The target is a DUF302 domain-containing protein from Pasteurellaceae, possibly a single domain of it. The binding site spans β-strand residues, a short loop and neighbouring helices, and the binder is a 126-residue nanobody.

Target sequence: METVEKIKHAVTEKGMKVFTVIDHQAAAKEAGLEMPFSSVVVFGTPKAGTPMMLKSPTLAIDLPIKVLVWEDTKGEVFVTLNDTDTIGKKHGLTEEVYGKLKGAEKLVPTVVTQK

Starting nanobody: QVQLVESGGGSVQAGGSLRLSCAASGNTGSILSAGWFRQAPGKEREGVAALIISYGLTYYADSVKGRFTVSLDNAKNTVYLQMNSLKPEDTALYYCAAGNTIDIRLRTGFLEFDYWGQGTQVTVSA

A model of the two together, with the target as the first chain:
């Protein structure tokens, strides 16, 4: 929970929008199931994403940028990211185009490893 | 599906340098991160240095900052650890590691890995 709020604060401070937080643990509980903490922070800017999706409409399945914060069964907390090179290549984009995503995505590892 | 083979370990006097190499083979195109860990006798294995390949981000343990440098030769699928100004406390078995994901353990601030080499011994004499 604290890590999710730290990420939300950092991306907002840099002028990005948090579109939603997907709370998998809460969804499991509503279905009568249990799982450890698992939340996806969905963030980005339409200004950066829209031109890329116009070039490759299928990119929309992988946007906005997502970061997973989750807890294992021992209580250890992890942050997991997608690889921007993989996503860009999957949708036939060049590094010149998808490189704008790298700046936004690498903010998260920087924030969570420096404090 | 990925094999990692370390080389370059050995014995050196304090103040010396060594360069470790880690050659990756198999499905190397799926590797997103790489790093080095070490384990001294009677101690837990600790992260030494790591990098996230696509972002160009490097991480170092405080005990090795300024002395060790991790780097990648993508053409050779080889990760290096340049170790300078070695100290007796750097004596350990050094492991190469690689991952198909970008996973950060928050308690340590270090990357988690999927594949591990068998280790190469580094011994630093006083």
């Amino acid at each position: 929970m604290e890590t999710v709020e730290k990420i939300k604060h950092a991306v907002t401070e840099k002028g990005m929008k948090v579109f939603t937080v997907i709370d998998h643990q809460a969804a499991a509980k509503e279905a009568g199931l249990e799982m450890p903490f698992s939340s996806v922070v969905v963030f980005g800017t339409p200004k950066a994403g829209t031109p890329m999706m116009l070039k490759s409409p299928t990119l929309a399945i992988d946007l906005p940028i997502k970061v997973l914060v989750w807890e294992d069964t021992k209580g250890e907390v992890f942050v997991t990211l997608n690889d921007t090179d993989t996503i860009g290549k999957k949708h036939g984009l060049t590094e010149e185009v998808y490189g704008k995503l790298k700046g936004a995505e690498k903010l998260v590892p920087t924030v969570v490893t420096q404090k | 599906q990925v094999q990692l083979v370390e080389s370059g370990g050995g014995s050196v006097q304090a103040g010396g340098s060594l360069r470790l190499s880690c050659a990756a083979s198999g499905n190397t195109g799926s590797i997103l991160s790489a790093g080095w860990f070490r384990q001294a006798p009677g101690k837990e294995r600790e992260g030494v240095a790591a990098l996230i390949i696509s972002y160009g981000l490097t991480y170092y343990a405080d005990s090795v900052k300024g002395r060790f440098t991790v780097s990648l030769d993508n053409a050779k699928n080889t990760v290096y650890l340049q170790m300078n100004s070695l100290k007796p406390e750097d004596t350990a078995l050094y492991y190469c590691a690689a991952g198909n994901t970008i996973d950060i353990r928050l308690r340590t601030g270090f990357l988690e890995f999927d594949y591990w080499g068998q280790g190469t011994q580094v011994t630093v004499s006083a």

Nothing here is measured; every structure and effect is a prediction. Numbering is sequential along each chain and follows no antibody scheme. Each round mutates the template, meaning the best nanobody so far, and its contact partners are target residues.

## Round 1

Tyrosine 59 goes to glutamine in CDR2, with arginine 105 to tryptophan and arginine 107 to histidine in CDR3. Tyr59 rests on target Thr113, both arginines form salt bridges with Glu76, and Arg105 also touches Glu76's strand neighbour Phe78.

In silico, these mutations should sharply lower affinity. No reliable pose emerges. Removing both partners of Glu76 may contribute.

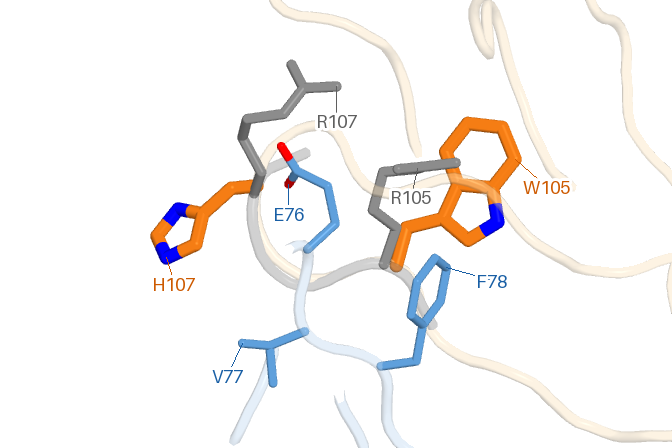
Arginine 105 to tryptophan and arginine 107 to histidine near target Glu76 and Phe78, with old side chains gray, new ones orange and target residues blue. Throughout, dashed lines are the polar contacts of just the one model drawn; a bond that most other predictions lack is treated as absent in the text.

## Round 2

Isoleucine 104 goes to lysine in CDR3. Ile104 pairs its backbone with target Val79 and packs against Pro109, Val112 and Thr113.

This likely makes the nanobody a far looser binder than the template. The complex cannot be modelled with confidence, probably because a charge is costly in this largely nonpolar patch.

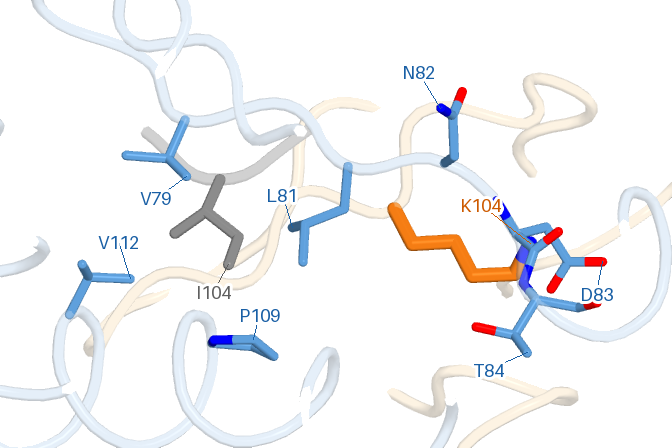
Isoleucine 104 to lysine, laid onto the template's pose, near target Val79, Pro109 and Val112.

## Round 3

Leucine 32 goes to aspartate in CDR1, with isoleucine 102 to valine and aspartate 103 to leucine in CDR3. Leu32 touches target Asp83, Ile102 touches Leu81 and Asp83, and Asp103 hydrogen-bonds to Thr80.

Once these are introduced, the modelled interaction weakens greatly. Asp32 sits near the like-charged Asp83, which loses contact with binder Val102 and its hydrogen bond to binder Ser54. Leu103 trades Thr80 for Trp70 and Phe78. Repulsion is a plausible cause, though untested alone.

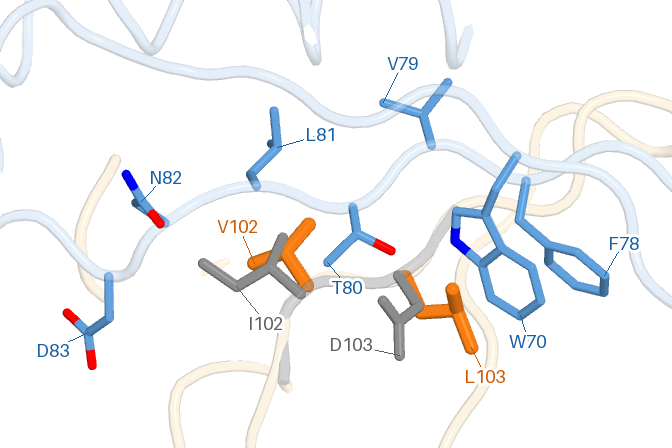
Isoleucine 102 to valine and aspartate 103 to leucine near target Trp70, Phe78, Thr80 and Leu81.

## Round 4

Glutamate 112 goes to leucine in CDR3. Glu112 lies against target Phe78.

The computed binding call is weaker than the template. Leu112 still touches Phe78, so the contacts do not explain the drop.

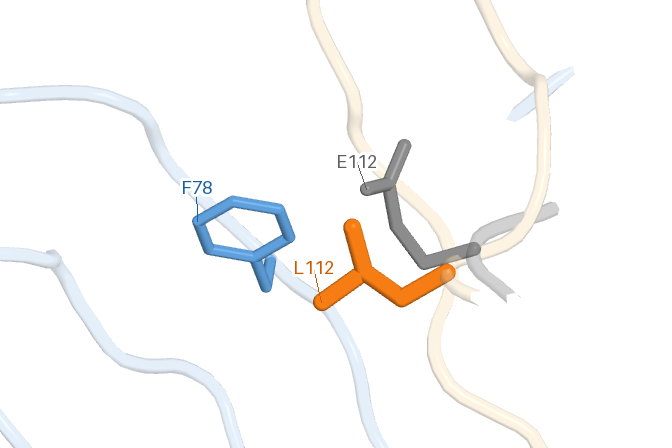
Glutamate 112 to leucine beside target Phe78.

## Round 5

Isoleucine 104, facing target Pro109, Val112 and Thr113, goes to leucine.

This is likely neutral for binding. Leu104 loses Val112 but keeps the other two and the backbone bond to Val79. Nonpolar character seems to matter more here than branching.

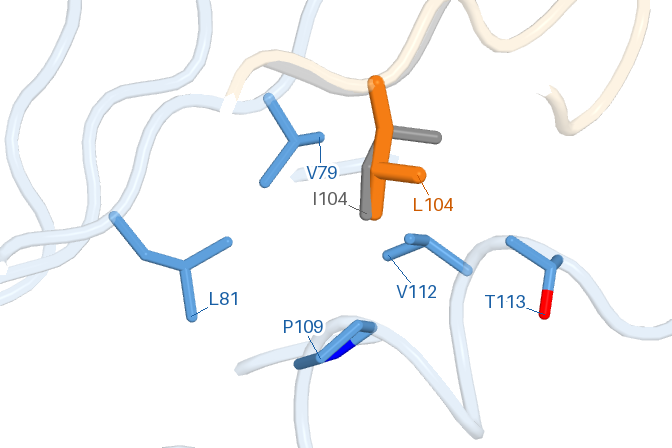
Isoleucine 104 to leucine near target Val79, Pro109, Val112 and Thr113.

## Round 6

Leucine 32 goes to tyrosine and leucine 57, in CDR2, to valine. They touch target Asp83 and Pro109, respectively.

In silico, the pair should lower affinity. Tyr32 stays on Asp83, while Val57 shifts to Lys106. Binder Tyr55 loses Thr84 and Lys102, and Ile104 loses Val112, suggesting a poorer fit against the helices.

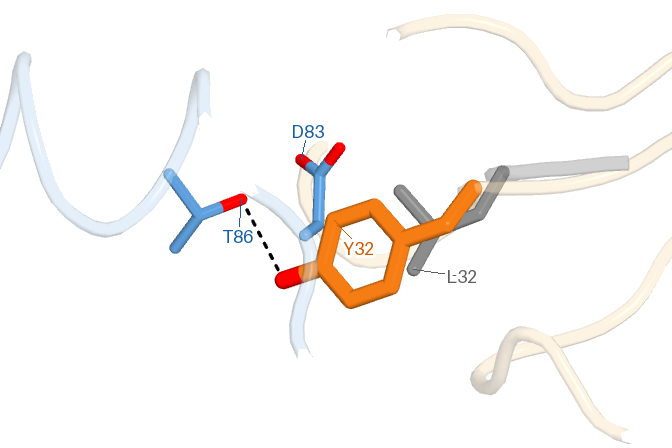
Leucine 32 to tyrosine near target Asp83 and Thr86.

## Round 7

Aspartate 103, which touches and hydrogen-bonds to target Thr80, goes to threonine.

This likely makes the nanobody a tighter binder, and it enters the template. Thr103 keeps the hydrogen bond and adds packing on Phe78, although binder Tyr55 loses its bond to Thr84. Threonine's hydroxyl and methyl groups probably suit this mixed polar and aromatic surface.

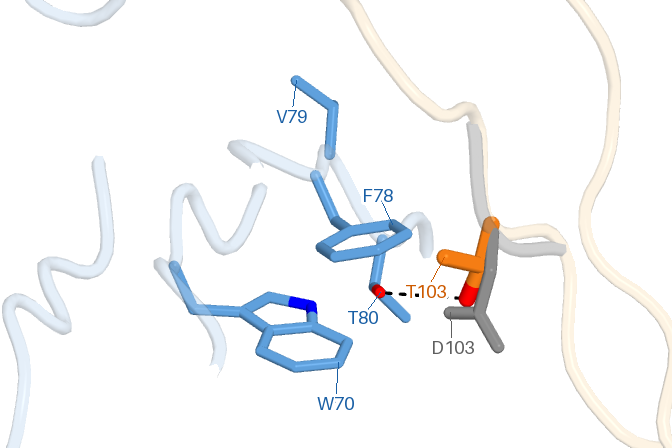
Aspartate 103 to threonine near target Phe78 and Thr80.

## Round 8

Serine 54 goes to phenylalanine in CDR2, leucine 57 to isoleucine and arginine 107 to lysine. Ser54 hydrogen-bonds to target Asp83 and touches Asp85, Leu57 rests on Pro109, and Arg107 pairs with Glu76.

With these in place, the predicted interaction weakens. Phe54 keeps only Asp85, Ile57 grazes Lys106, and Lys107 hardly reaches Glu76. Each loses a contact, so any could be responsible.

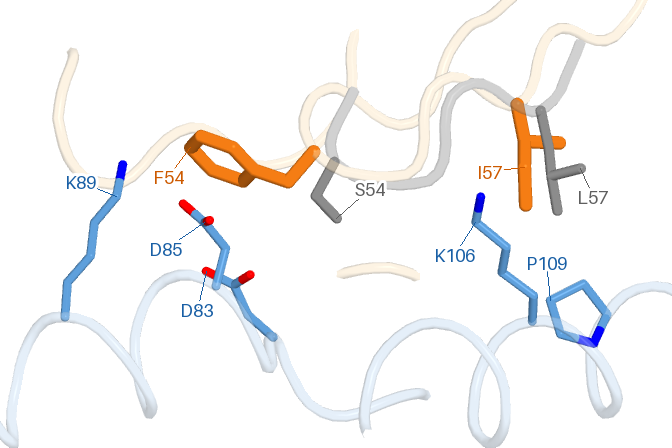
Serine 54 to phenylalanine and leucine 57 to isoleucine near target Asp83, Asp85, Lys106 and Pro109.

## Round 9

Tyrosine 59 goes to arginine, arginine 105 to lysine and leucine 106 to isoleucine. Tyr59 touches target Thr113, and Arg105 contacts Glu76 and Phe78. Leu106, in CDR3, packs on Thr3, Val77, Val79 and Val112.

The computed call is unchanged binding. Arg59 still reaches Thr113, Ile106 adds Phe78, and Lys105 keeps both neighbours without the salt bridge. Retained packing may be enough.

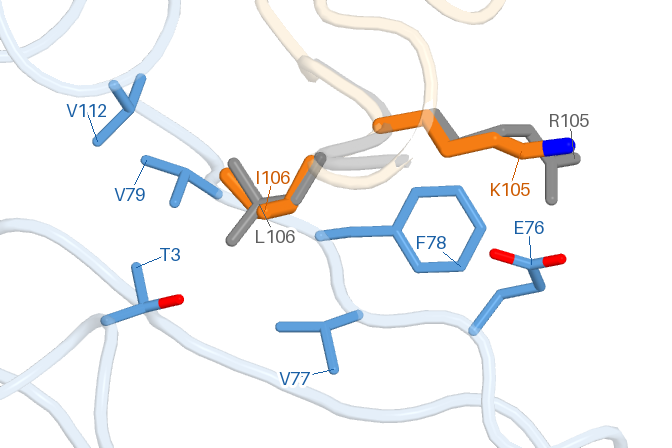
Leucine 106 to isoleucine and arginine 105 to lysine near target Glu76, Val77, Phe78 and Val79.

## Round 10

Arginine 105, which forms a salt bridge with target Glu76 and leans on Phe78, goes to asparagine.

This is likely neither beneficial nor detrimental to binding. Asn105 hydrogen-bonds to Glu76 and still touches Phe78. The charge at 105 appears dispensable, at least with binder Arg107 present.

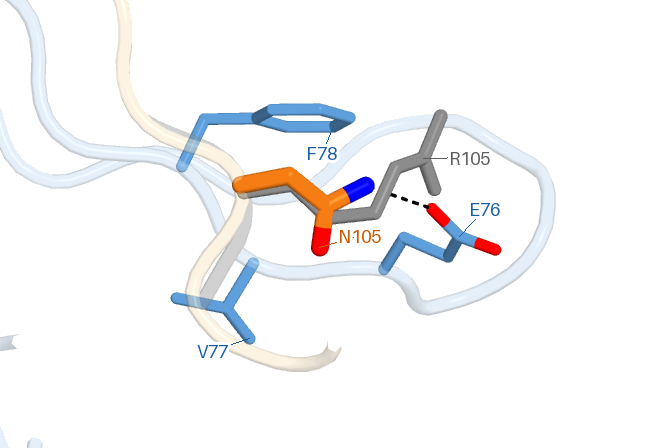
Arginine 105 to asparagine near target Glu76 and Phe78.

## Round 11

Serine 54 and tyrosine 59 each go to tryptophan, and arginine 105 to lysine. The old residues contact target Asp83 and Asp85, Thr113, and Glu76 and Phe78, respectively.

In silico, the set should lower affinity. Trp54 only brushes the target, Trp59 makes no lasting contact, and binder Tyr55 loses its bond to the Asn82 backbone. Lys105 was tolerated in round 9, so the bulky tryptophans are the likelier cause.

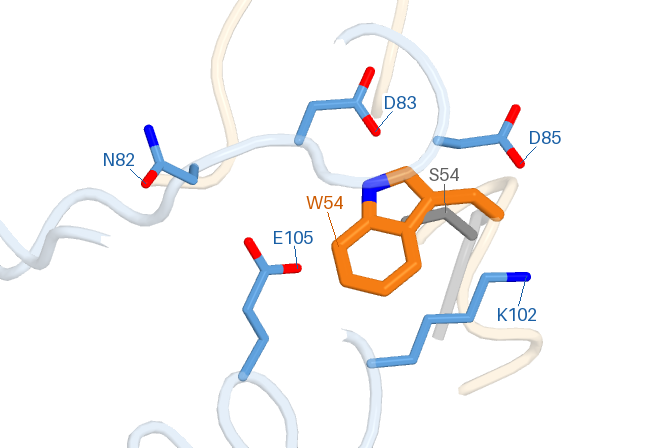
Serine 54 to tryptophan near target Asn82, Asp83, Asp85 and Lys102.

## Round 12

In CDR2, serine 54 goes to tyrosine, tyrosine 55 to arginine and tyrosine 59 to asparagine. Ser54 bonds to target Asp83, and Tyr59 touches Thr113. Tyr55 hydrogen-bonds to Glu105 and the Asn82 backbone while packing on Glu105, Lys106 and Pro109.

These likely make the nanobody a looser binder. Arg55 gains a salt bridge with Glu105 and a bond to Thr84, but lies near the like-charged Lys102. The links to Asp83, Asn82 and Thr113 disappear, perhaps outweighing those gains.

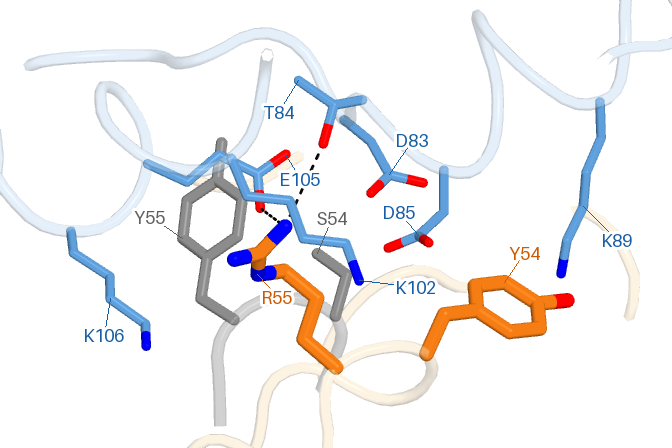
Tyrosine 55 to arginine and serine 54 to tyrosine near target Asp83, Thr84, Lys102 and Glu105.

## Round 13

Arginine 105 goes to asparagine and threonine 108 to arginine, both in CDR3. Arg105 contacts target Glu76 and Phe78, while Thr108 has no regular partner.

Once both are introduced, the modelled interaction persists essentially unaltered. Asn105 behaves as in round 10, and Arg108 finds no stable contact, which may explain its lack of effect.

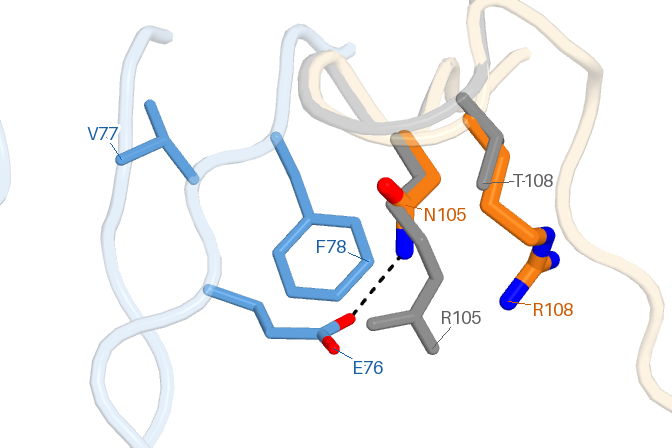
Arginine 105 to asparagine and threonine 108 to arginine, with target Glu76, Val77 and Phe78.

## Round 14

Leucine 32 goes to lysine and threonine 103 to isoleucine. Leu32 touches target Asp83, and Thr103 contacts Phe78 and Thr80.

The predicted call is binding on a par with the template. Lys32 forms a salt bridge with Asp83 and a hydrogen bond to Thr86, while Ile103 keeps Phe78 but cannot bond to Thr80. A gain and a loss may cancel.

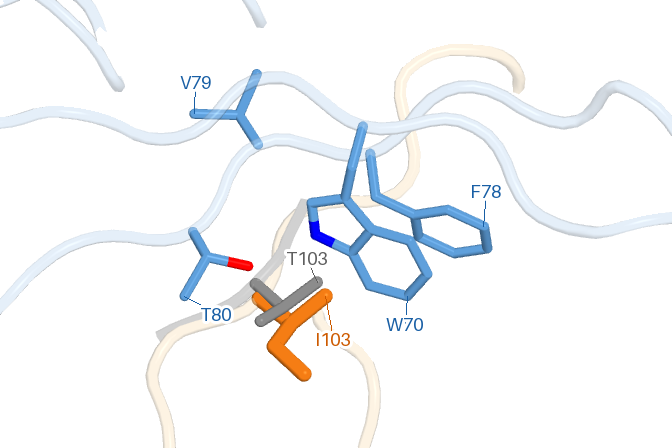
Threonine 103 to isoleucine near target Phe78 and Thr80.

## Round 15

Serine 54 goes to proline and leucine 57 to tyrosine. Ser54 contacts target Asp83 and Asp85, and Leu57 rests on Pro109.

The pair is likely detrimental to binding. Tyr57 keeps Pro109, while Pro54 makes only a backbone hydrogen bond to Lys102. Every replacement of Ser54 so far loses the Asp83 bond, a possible common cause, though none is tested alone.

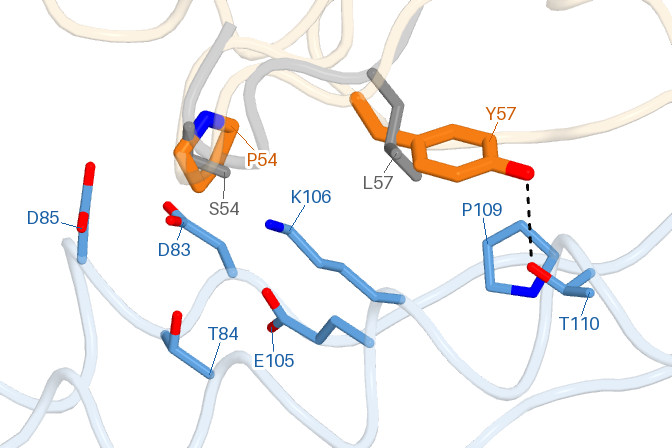
Serine 54 to proline and leucine 57 to tyrosine near target Asp83, Asp85 and Pro109.

## Round 16

Leucine 106 goes to glutamine. Leu106 pairs its backbone with target Val77 and packs on Thr3, Val77, Val79 and Val112.

In silico, this should not appreciably alter affinity. Gln106 keeps only its packing and backbone bond with Val77, suggesting that the main chain matters more here than the side chain.

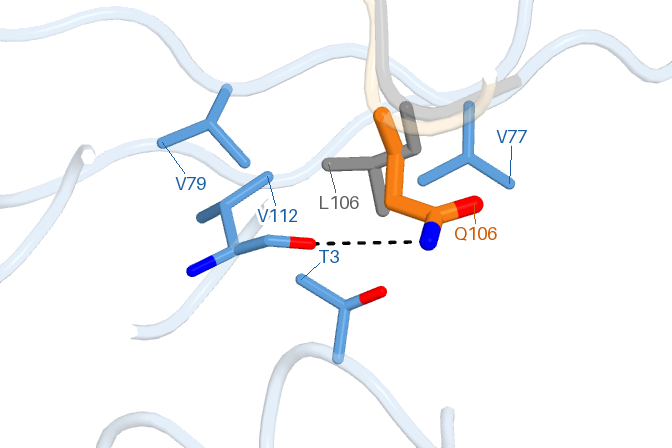
Leucine 106 to glutamine near target Thr3, Val77, Val79 and Val112.

## Round 17

In CDR3, threonine 108 goes to arginine, glycine 109 to asparagine and glutamate 112 to valine. Thr108 has no regular partner, Gly109 grazes target Thr113, and Glu112 touches Phe78.

Together they likely make a tighter binder, and all three join the template. Asn109 packs on Thr113 and hydrogen-bonds to its backbone, binder Val112 keeps Phe78, and Arg108 remains free. The new Thr113 contact is a plausible contributor, but Asn109 is not tested alone.

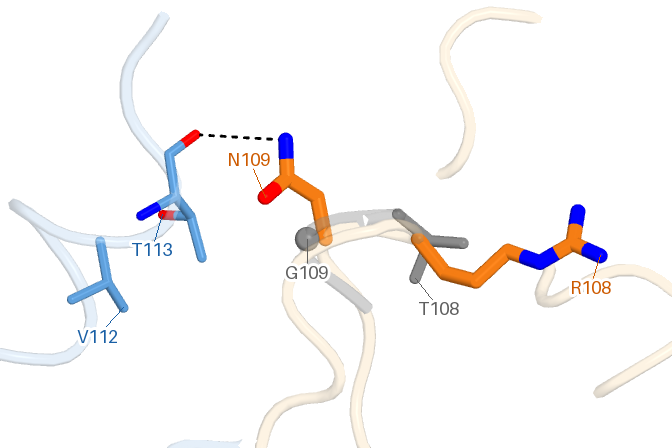
Glycine 109 to asparagine and threonine 108 to arginine, with target Val112 and Thr113.

## Round 18

Leucine 111 goes to proline and phenylalanine 113 to methionine in CDR3. Neither old residue contacts the target consistently.

Once they are introduced, the predicted interaction strengthens, and both are kept. Neither new residue makes a lasting contact, while binder Tyr59 loses Thr113 and Ile104 loses Pro109 and Thr113. The contacts do not explain the gain; proline may help set the loop's shape.

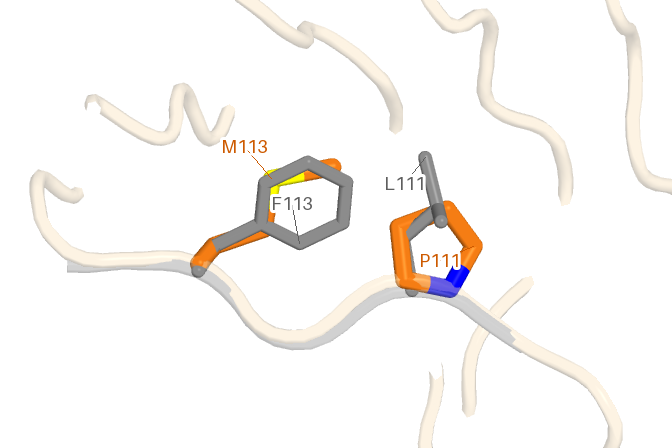
Leucine 111 to proline and phenylalanine 113 to methionine, with no target residue close enough to draw.

## What the target wants

The best design combines the mutations of rounds 7, 17 and 18. It has a confidently modelled interface and is predicted to bind far better than the start.

Final nanobody: QVQLVESGGGSVQAGGSLRLSCAASGNTGSILSAGWFRQAPGKEREGVAALIISYGLTYYADSVKGRFTVSLDNAKNTVYLQMNSLKPEDTALYYCAAGNTITIRLRRNFPVMDYWGQGTQVTVSA

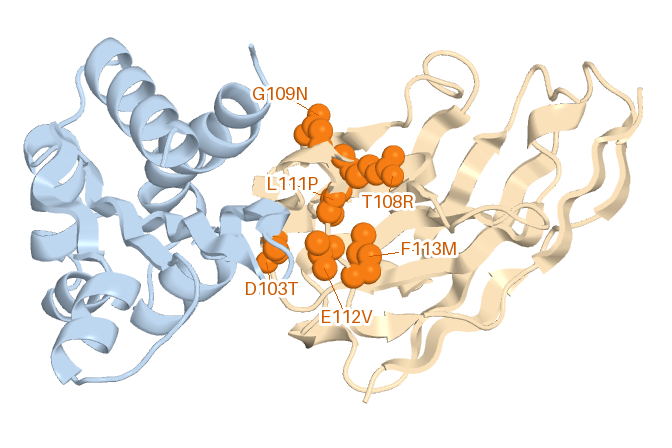
The final complex, with the target pale blue, the binder pale orange and the side chains that differ from the start as orange spheres.

The predictions favor a CDR3 that runs along the target strand, with the backbones of binder residues 102, 104 and 106 bonded to Leu81, Val79 and Val77. Position 103 does best as threonine, which reaches both Thr80 and Phe78. Position 104 accepts isoleucine or leucine, while 105 and 106 are more permissive. Arg107 holds a salt bridge to Glu76. Asn109 against target Thr113 is favored together with Arg108 and Val112, as is the pair Pro111 and Met113.

In CDR2, the predictions favor a small hydrogen-bonding Ser54 at target Asp83, Tyr55 spanning Asn82, Thr84 and Glu105, and Leu57 on Pro109, though these positions are only varied in combination. They disfavor lysine at 104 and leucine at 112. With less certainty, they also disfavor an acid at 32 facing Asp83, aromatics or proline at 54, and removing both positive charges near Glu76.